# Shaping a minibinder for a glyoxalase-like domain-containing protein

Our target is a glyoxalase-like domain-containing protein, or possibly one domain of it: MAYEFQVVLDAADPHGLADWWAETLGWQVEPSDEDFIRRMVAEGHASEADTTVHNGTLVWREGQAIRHPDGLERAPRVLFQLVPEAKTVKNRMHLDVRTGGGDVAEVVAALTARGAKFLHEGRQGPHTWTTMTDPEGNEFCVS

We start from this 76-residue minibinder: SEEEREDAISRARVLAFLNPVPPLDIDPDAEVSAELLDIIREIIGGKTHYRVQVRLTIRENGEERVYEPWFLIQAR

Predicted complex (target, then binder):
């Protein structure tokens, strides 16, 4: 039996970064269950300080997840979790975003317009990729 | 501080709601509780952290599921 996994990304703004990555990947932001949130606060399991409003919706301050539109069997859930400190060193893990034969230059330009930054291009044999950072400085590749 | 400690407990409960194991949605009608099991204060890199264990109990259609995850919470 093979184990499953979830990806967790630490973020200064988990809701903003979740929105950014969902748009980038064509994935879905998991819907917020506002009634559940209100109930957990009312029952004392959480406090109002654990909540915030994002795009008019009550959400958990501590995090937001995104999913592949074809569900968890297609790709692992990605959870963005709130952390207090900014990134200061290079990540030791990164996502490889695969366009599936798309126009990589067009994708890179669109991502740059949305707050990604170009770092460099790489090559290994016939394969090329573009390395970028997301709006919080997390490195990722496009190919 | 007591305020710091209570904040860490509350945040750990929320993380339990965000990270059910196995990964599954909690039914809106499910009865849910998030009991504190353990909390350990640590200094890591000169900053206060809390290791918090929560018992998440989910009761749905006469079935009960129990998870007891640990979370590392940096004090704010």

Let's get to know the site. The target offers a hydrophobic patch of F36, M40 and W60, along with acidic D50 and E62 and a loop carrying H45. The binder lays its first helix here, presenting V14, F17 and L18, while the following loop and strand reach target F36, R39 and R67.

All structures and outcomes are predictions, with no binding measurements behind them. Each step modifies the current lead, the best design so far, and residues belong to the binder unless I call them the target's.

## 1. V14T/N19L

We begin in the first helix with V14T/N19L, and predicted affinity stays about the same. T14 keeps target W60 and E62 but lets go of D50. L19 gives up the hydrogen bond to target Q81, bonds to target Q6 through backbone, and meets target L79. We keep the starting design.

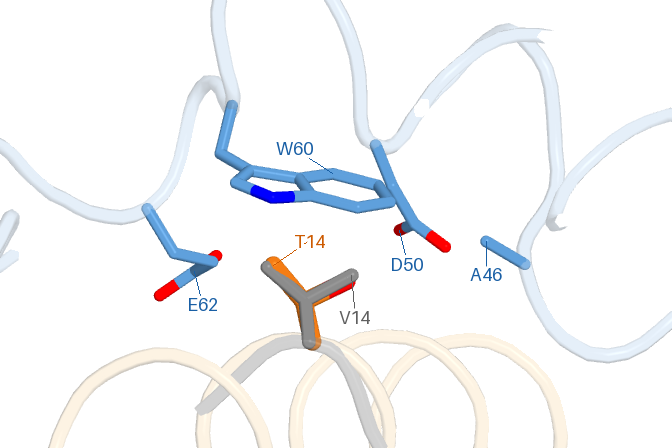
V14T beside target A46, D50, W60 and E62, with the old side chain gray, the new one orange and target residues blue. In every panel, a dashed line is a polar contact in that particular model; some don't hold up in repeat predictions, and the text doesn't count them.

## 2. L18N/R76D

With L18N/R76D, predicted affinity falls sharply. L18 normally rests against target W60, E62 and G63, and R76 forms a salt bridge with target E62. The variant cannot be placed reliably, so lost hydrophobic contact and charge reversal both remain suspects.

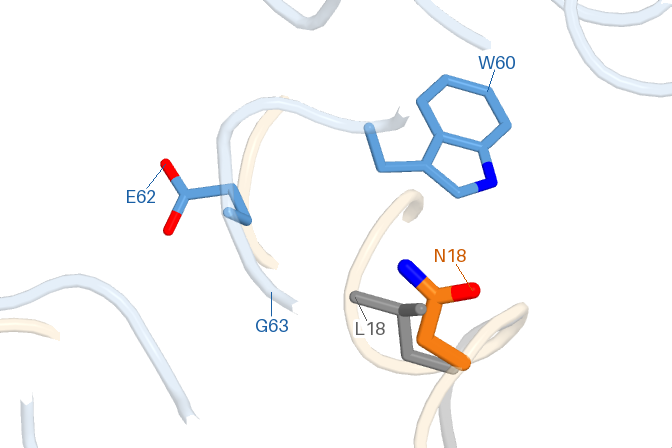
L18N beside target W60, E62 and G63.

## 3. L18K/Q74M

L18K/Q74M comes out behind in the prediction. K18 gains a salt bridge to target E30, but leaves target W60 and sits near the target's positive R77. On the fourth strand, M74 touches target E85 as well as P84. The salt bridge may be poor compensation for leucine's packing, though neither substitution is isolated.

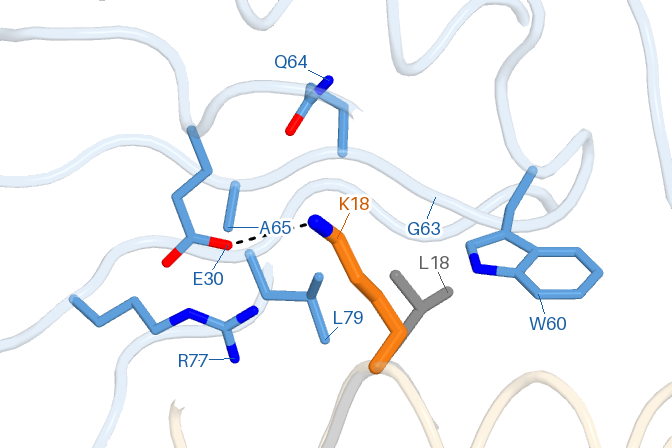
L18K among target E30, W60, Q64 and R77.

## 4. V14L/R76H

The calculation strongly disfavors V14L/R76H. Valine's fit against target D50, W60 and E62 is at stake, along with R76's salt bridge. Leucine may be too long here, but no dependable complex emerges to tell us.

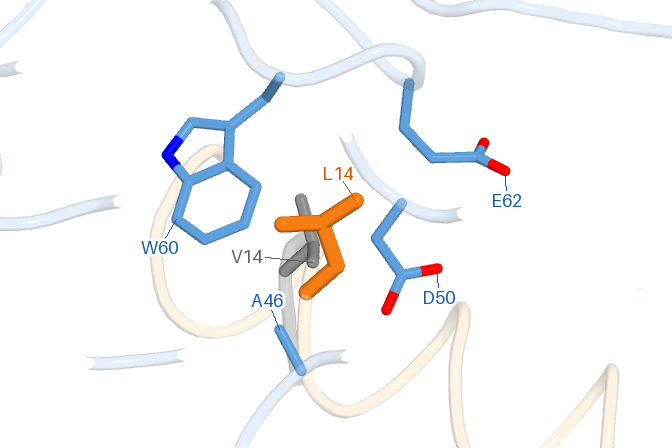
V14L beside target A46, D50, W60 and E62.

## 5. R13K

R13K leaves predicted affinity essentially unchanged. Lysine leans from the helix onto target H45 as arginine does, plausibly because both have long aliphatic stems. Hydrogen bonds from S10 to the target's S47 backbone and from N19 to target Q81 disappear at little apparent cost. The current lead stands.

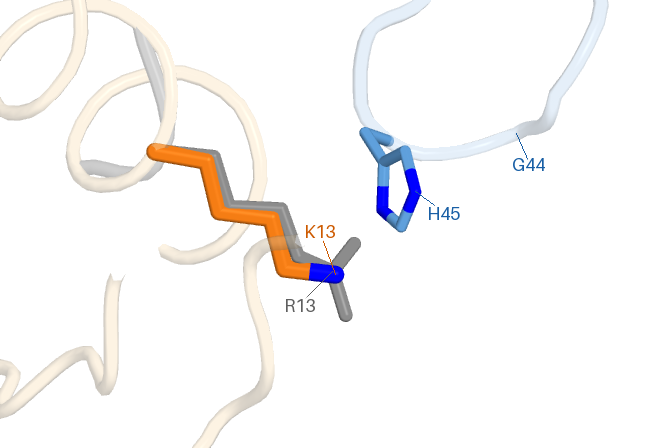
R13K beside target G44 and H45.

## 6. S10R/F17I

S10R/F17I is far less likely to bind, by the model. In the current lead, S10 hydrogen-bonds to target S47 and D50, while F17 lies against target F36, M40 and W60. The variant has no trustworthy placement; crowding by arginine or loss of the aromatic ring could be responsible.

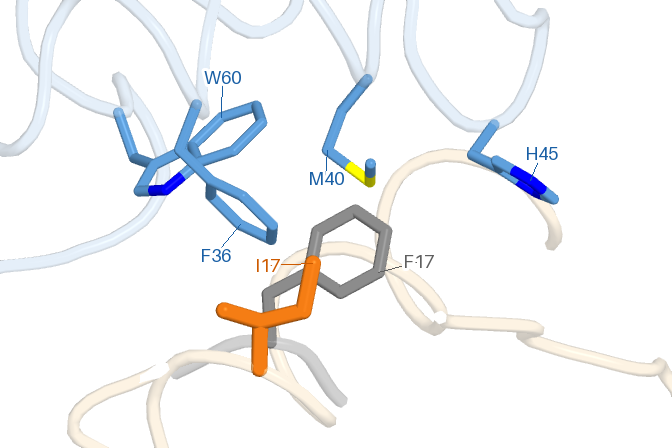
F17I among target F36, M40, H45 and W60.

## 7. A30L/R76Y

The loop substitutions A30L/R76Y come out about level in the prediction. Position 30 keeps its backbone hydrogen bond to target R39, which needs no particular side chain. Y76 trades the salt bridge for hydrogen bonds to target R61 and E62, and rests on that arginine. A positive charge at 76 therefore seems optional. Neither substitution is kept.

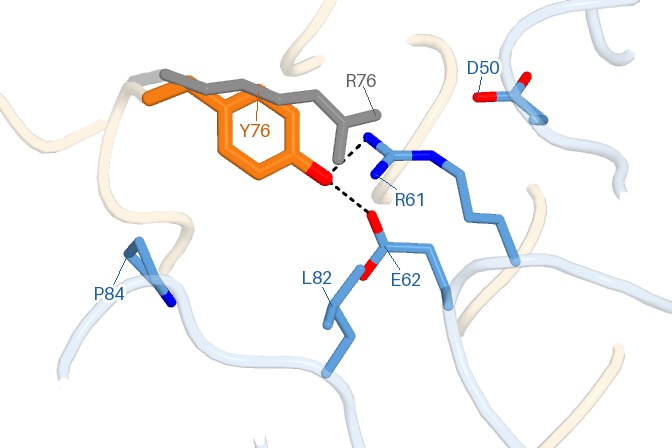
R76Y near target R61, E62 and P84.

## 8. V14Y

V14Y brings a large decrease in predicted affinity. The model finds no convincing bound arrangement, and this time a single substitution is responsible. The space valine occupies against target D50, W60 and E62 is probably too tight for a ring.

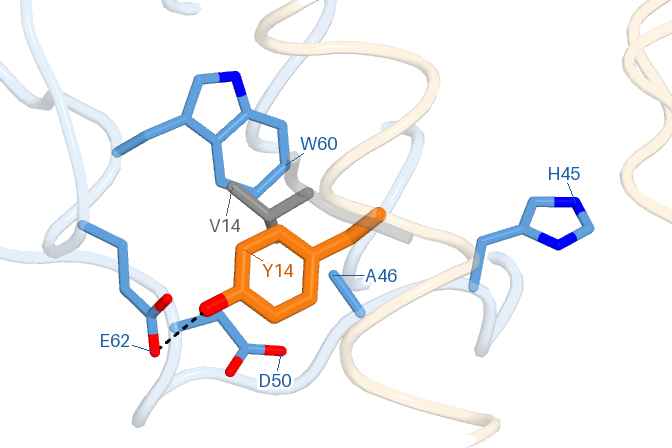
V14Y among target H45, A46, D50, W60 and E62.

## 9. V14I/V32Q

For V14I/V32Q, predicted affinity decreases. I14 preserves valine's partners. On the first strand, however, V32 contacts target F36 and M40, whereas Q32 only grazes that phenylalanine, and A30 loses its bond to target R39. That points toward polar glutamine suiting the patch poorly, without clearing isoleucine.

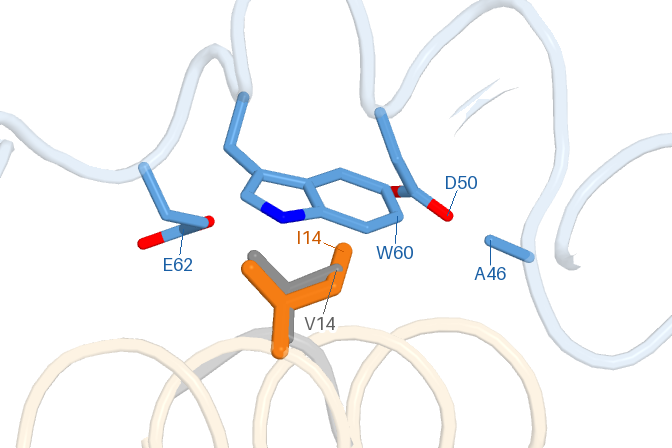
V14I beside target A46, D50, W60 and E62.

## 10. R11H/V14F

R11H/V14F lands far behind in the prediction. There is no reliable complex to inspect, but histidine is unlikely to reproduce R11's salt bridge to target E62. Phenylalanine may also overfill position 14, as we suspect of tyrosine.

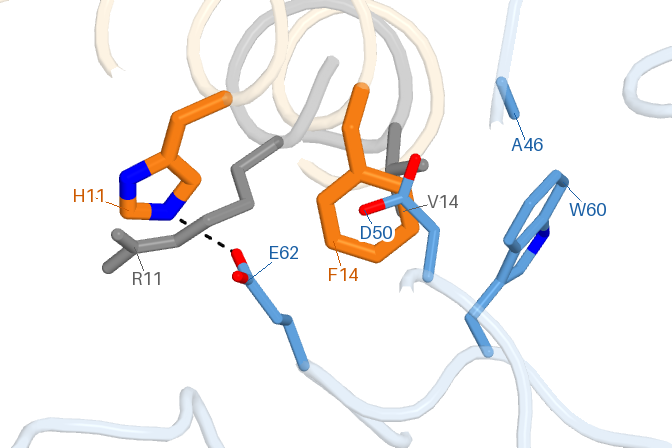
V14F and R11H near target A46, D50, W60 and E62.

## 11. L15Q/D25E

The calculation has no real preference about L15Q/D25E. Q15 replaces leucine's packing against target Q81 with a hydrogen bond, while N19 loses its own bond to that residue. In the loop, E25 retains the negative charge and the salt bridge to target R67. We stay with the starting design.

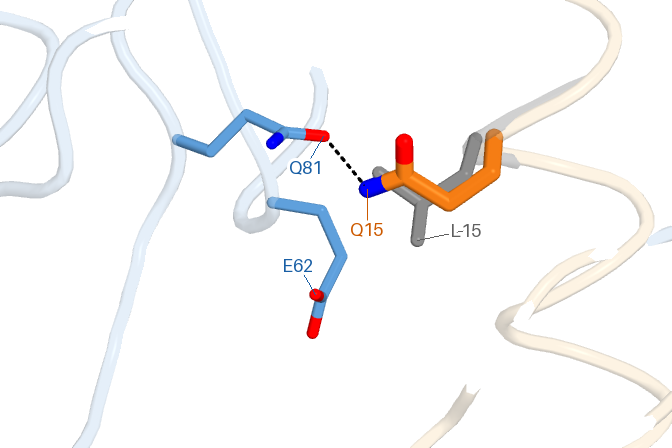
L15Q beside target E62 and Q81.

## 12. F71Y

With F71Y, predicted affinity rises sharply. Neither ring at this fourth-strand position makes lasting contact with the target. Elsewhere, R13 gains a hydrogen bond to the target's G44 backbone, N19 meets target L79, and P28 meets target D33. D7 no longer sits near the like-charged target D50, although bonds to target S47 and Q81 are lost.

The effect may be indirect; these contacts don't clearly explain it. We carry F71Y forward as the current lead.

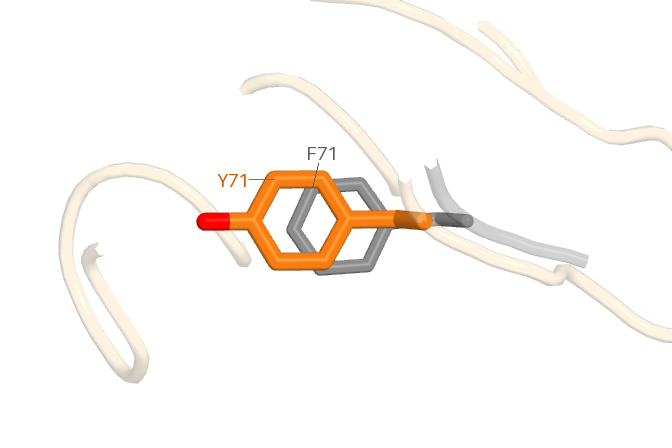
F71Y, with no target residue close enough to draw.

## 13. L18Y

Adding L18Y makes the binder much less likely to bind, by the model. Tyrosine keeps target W60 and G63 and the backbone bond to target R77, but exchanges target E62 for L79. R11 also stops packing against target E62. The larger ring may disturb how the helix sits, and we retain leucine.

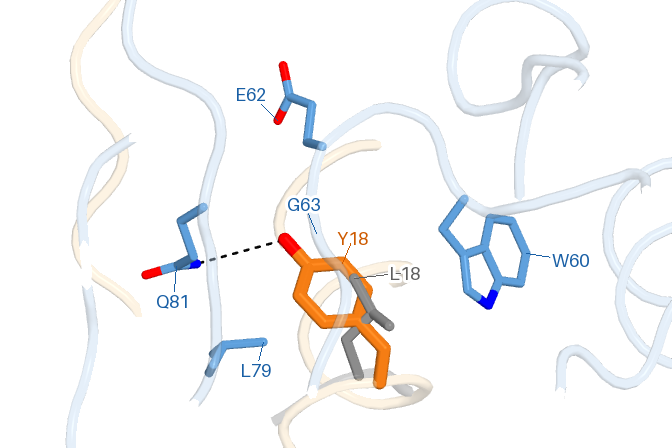
L18Y among target W60, E62, G63 and L79.

## 14. Q74F/R76Q

Predicted affinity hardly moves with Q74F/R76Q. In the current lead, Q74 hydrogen-bonds to target E85; F74 merely brushes target V83 and P84. Meanwhile, Q76 makes fuller contact with target P84 than arginine does. Gains and losses may cancel, and we leave both substitutions behind.

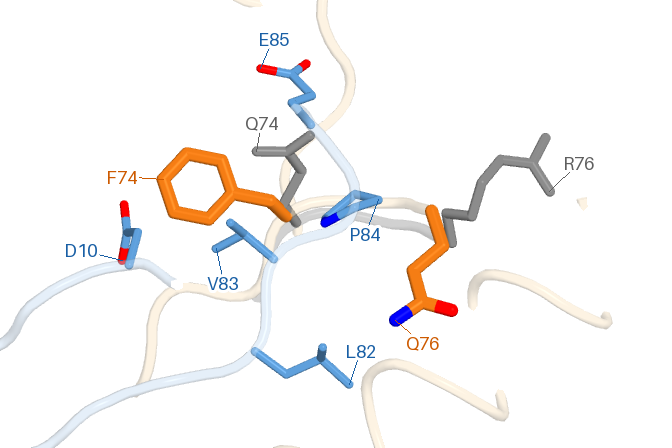
R76Q and Q74F near target L82, V83, P84 and E85.

## 15. R13L

R13L is heavily disfavored by the calculation. Here arginine hydrogen-bonds to the target's G44 backbone and to its H45, and lies against that histidine. Leucine's side chain cannot form those bonds and scarcely reaches the ring. P28 and S33 lose contacts too. This target loop seems to prefer a long side chain with a polar tip.

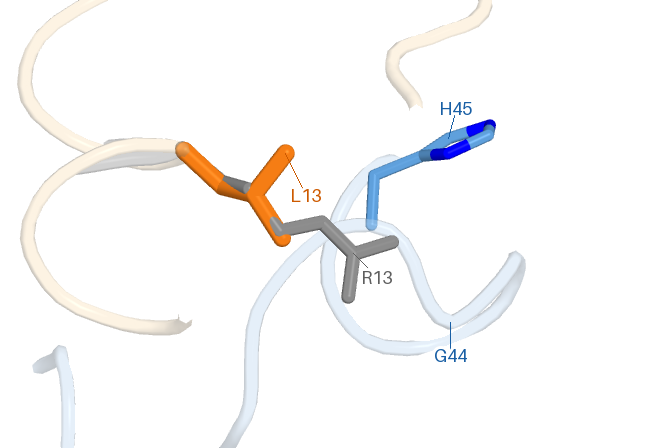
R13L beside target G44 and H45.

## 16. A34Y

With A34Y, on the first strand, predicted affinity falls steeply. A backbone hydrogen bond to target H45 gives way to packing against it. F17 loses target W60, and both P28 and V32 lose target F36. The extra bulk may pry the binder away from the hydrophobic patch.

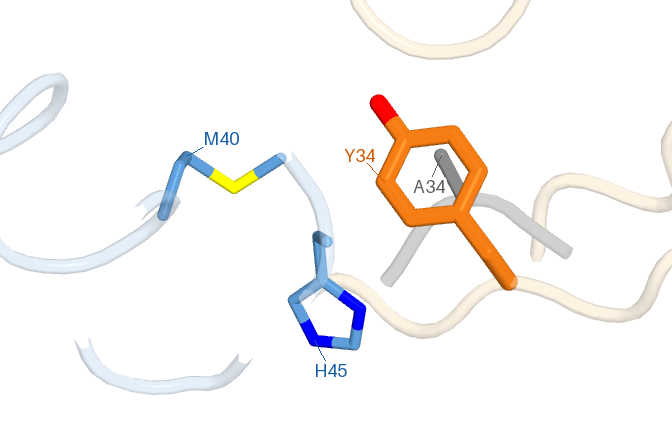
A34Y beside target M40 and H45.

## 17. R13K/P20Y

R13K/P20Y comes out far ahead in the prediction and becomes the current lead. K13 stays against target H45 without arginine's hydrogen bonds, and Y20, like proline, has no persistent target contact. F17 gains target H45 and V21 gains target F36, while N19 and P28 lose packing.

R13K alone is neutral in step 5, so replacing proline at the helix end may help by relaxing the backbone. But that step lacks F71Y, and P20Y is never tested alone, so the credit belongs to the pair.

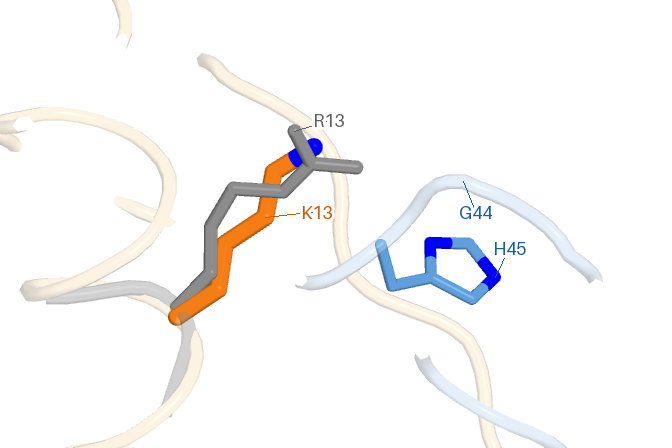
R13K beside target G44 and H45.

## What this target wants

The best design overall carries R13K/P20Y/F71Y, with predicted affinity far above the start and a confidently modelled interface: SEEEREDAISRAKVLAFLNYVPPLDIDPDAEVSAELLDIIREIIGGKTHYRVQVRLTIRENGEERVYEPWYLIQAR

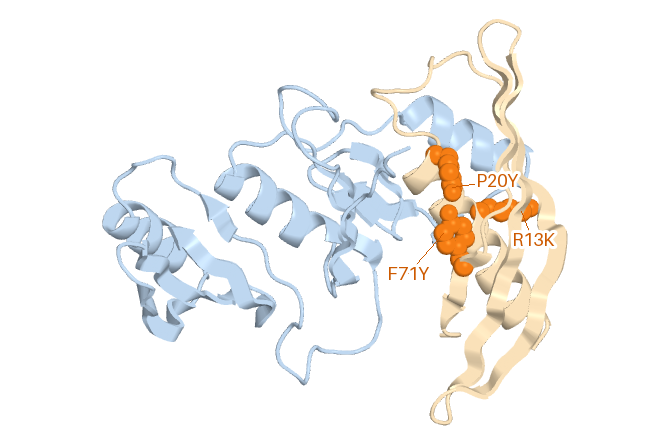
The whole final complex, with the target pale blue, the binder pale orange, and the side chains changed by R13K/P20Y/F71Y as orange spheres.

So what should you take home? The predictions favor a hydrophobic helix face over target W60. That means a compact, beta-branched residue at 14, leucine at 18, and probably phenylalanine at 17, which is only ever changed alongside another residue. V32 extends that surface toward target F36.

Around this core, they favor lysine or arginine at 13 against target H45, and small alanine at 34. The favored designs also retain salt bridges from R11 to target E62 and from D25 to target R67, while positions 15, 74 and 76 accept some variety. Away from direct contact, the model prefers Y71, and Y20 together with K13.

As for what to avoid, the predictions argue against rings at 14 or 34, tyrosine at 18 and leucine at 13, and, less certainly, against polar side chains at 18 or 32.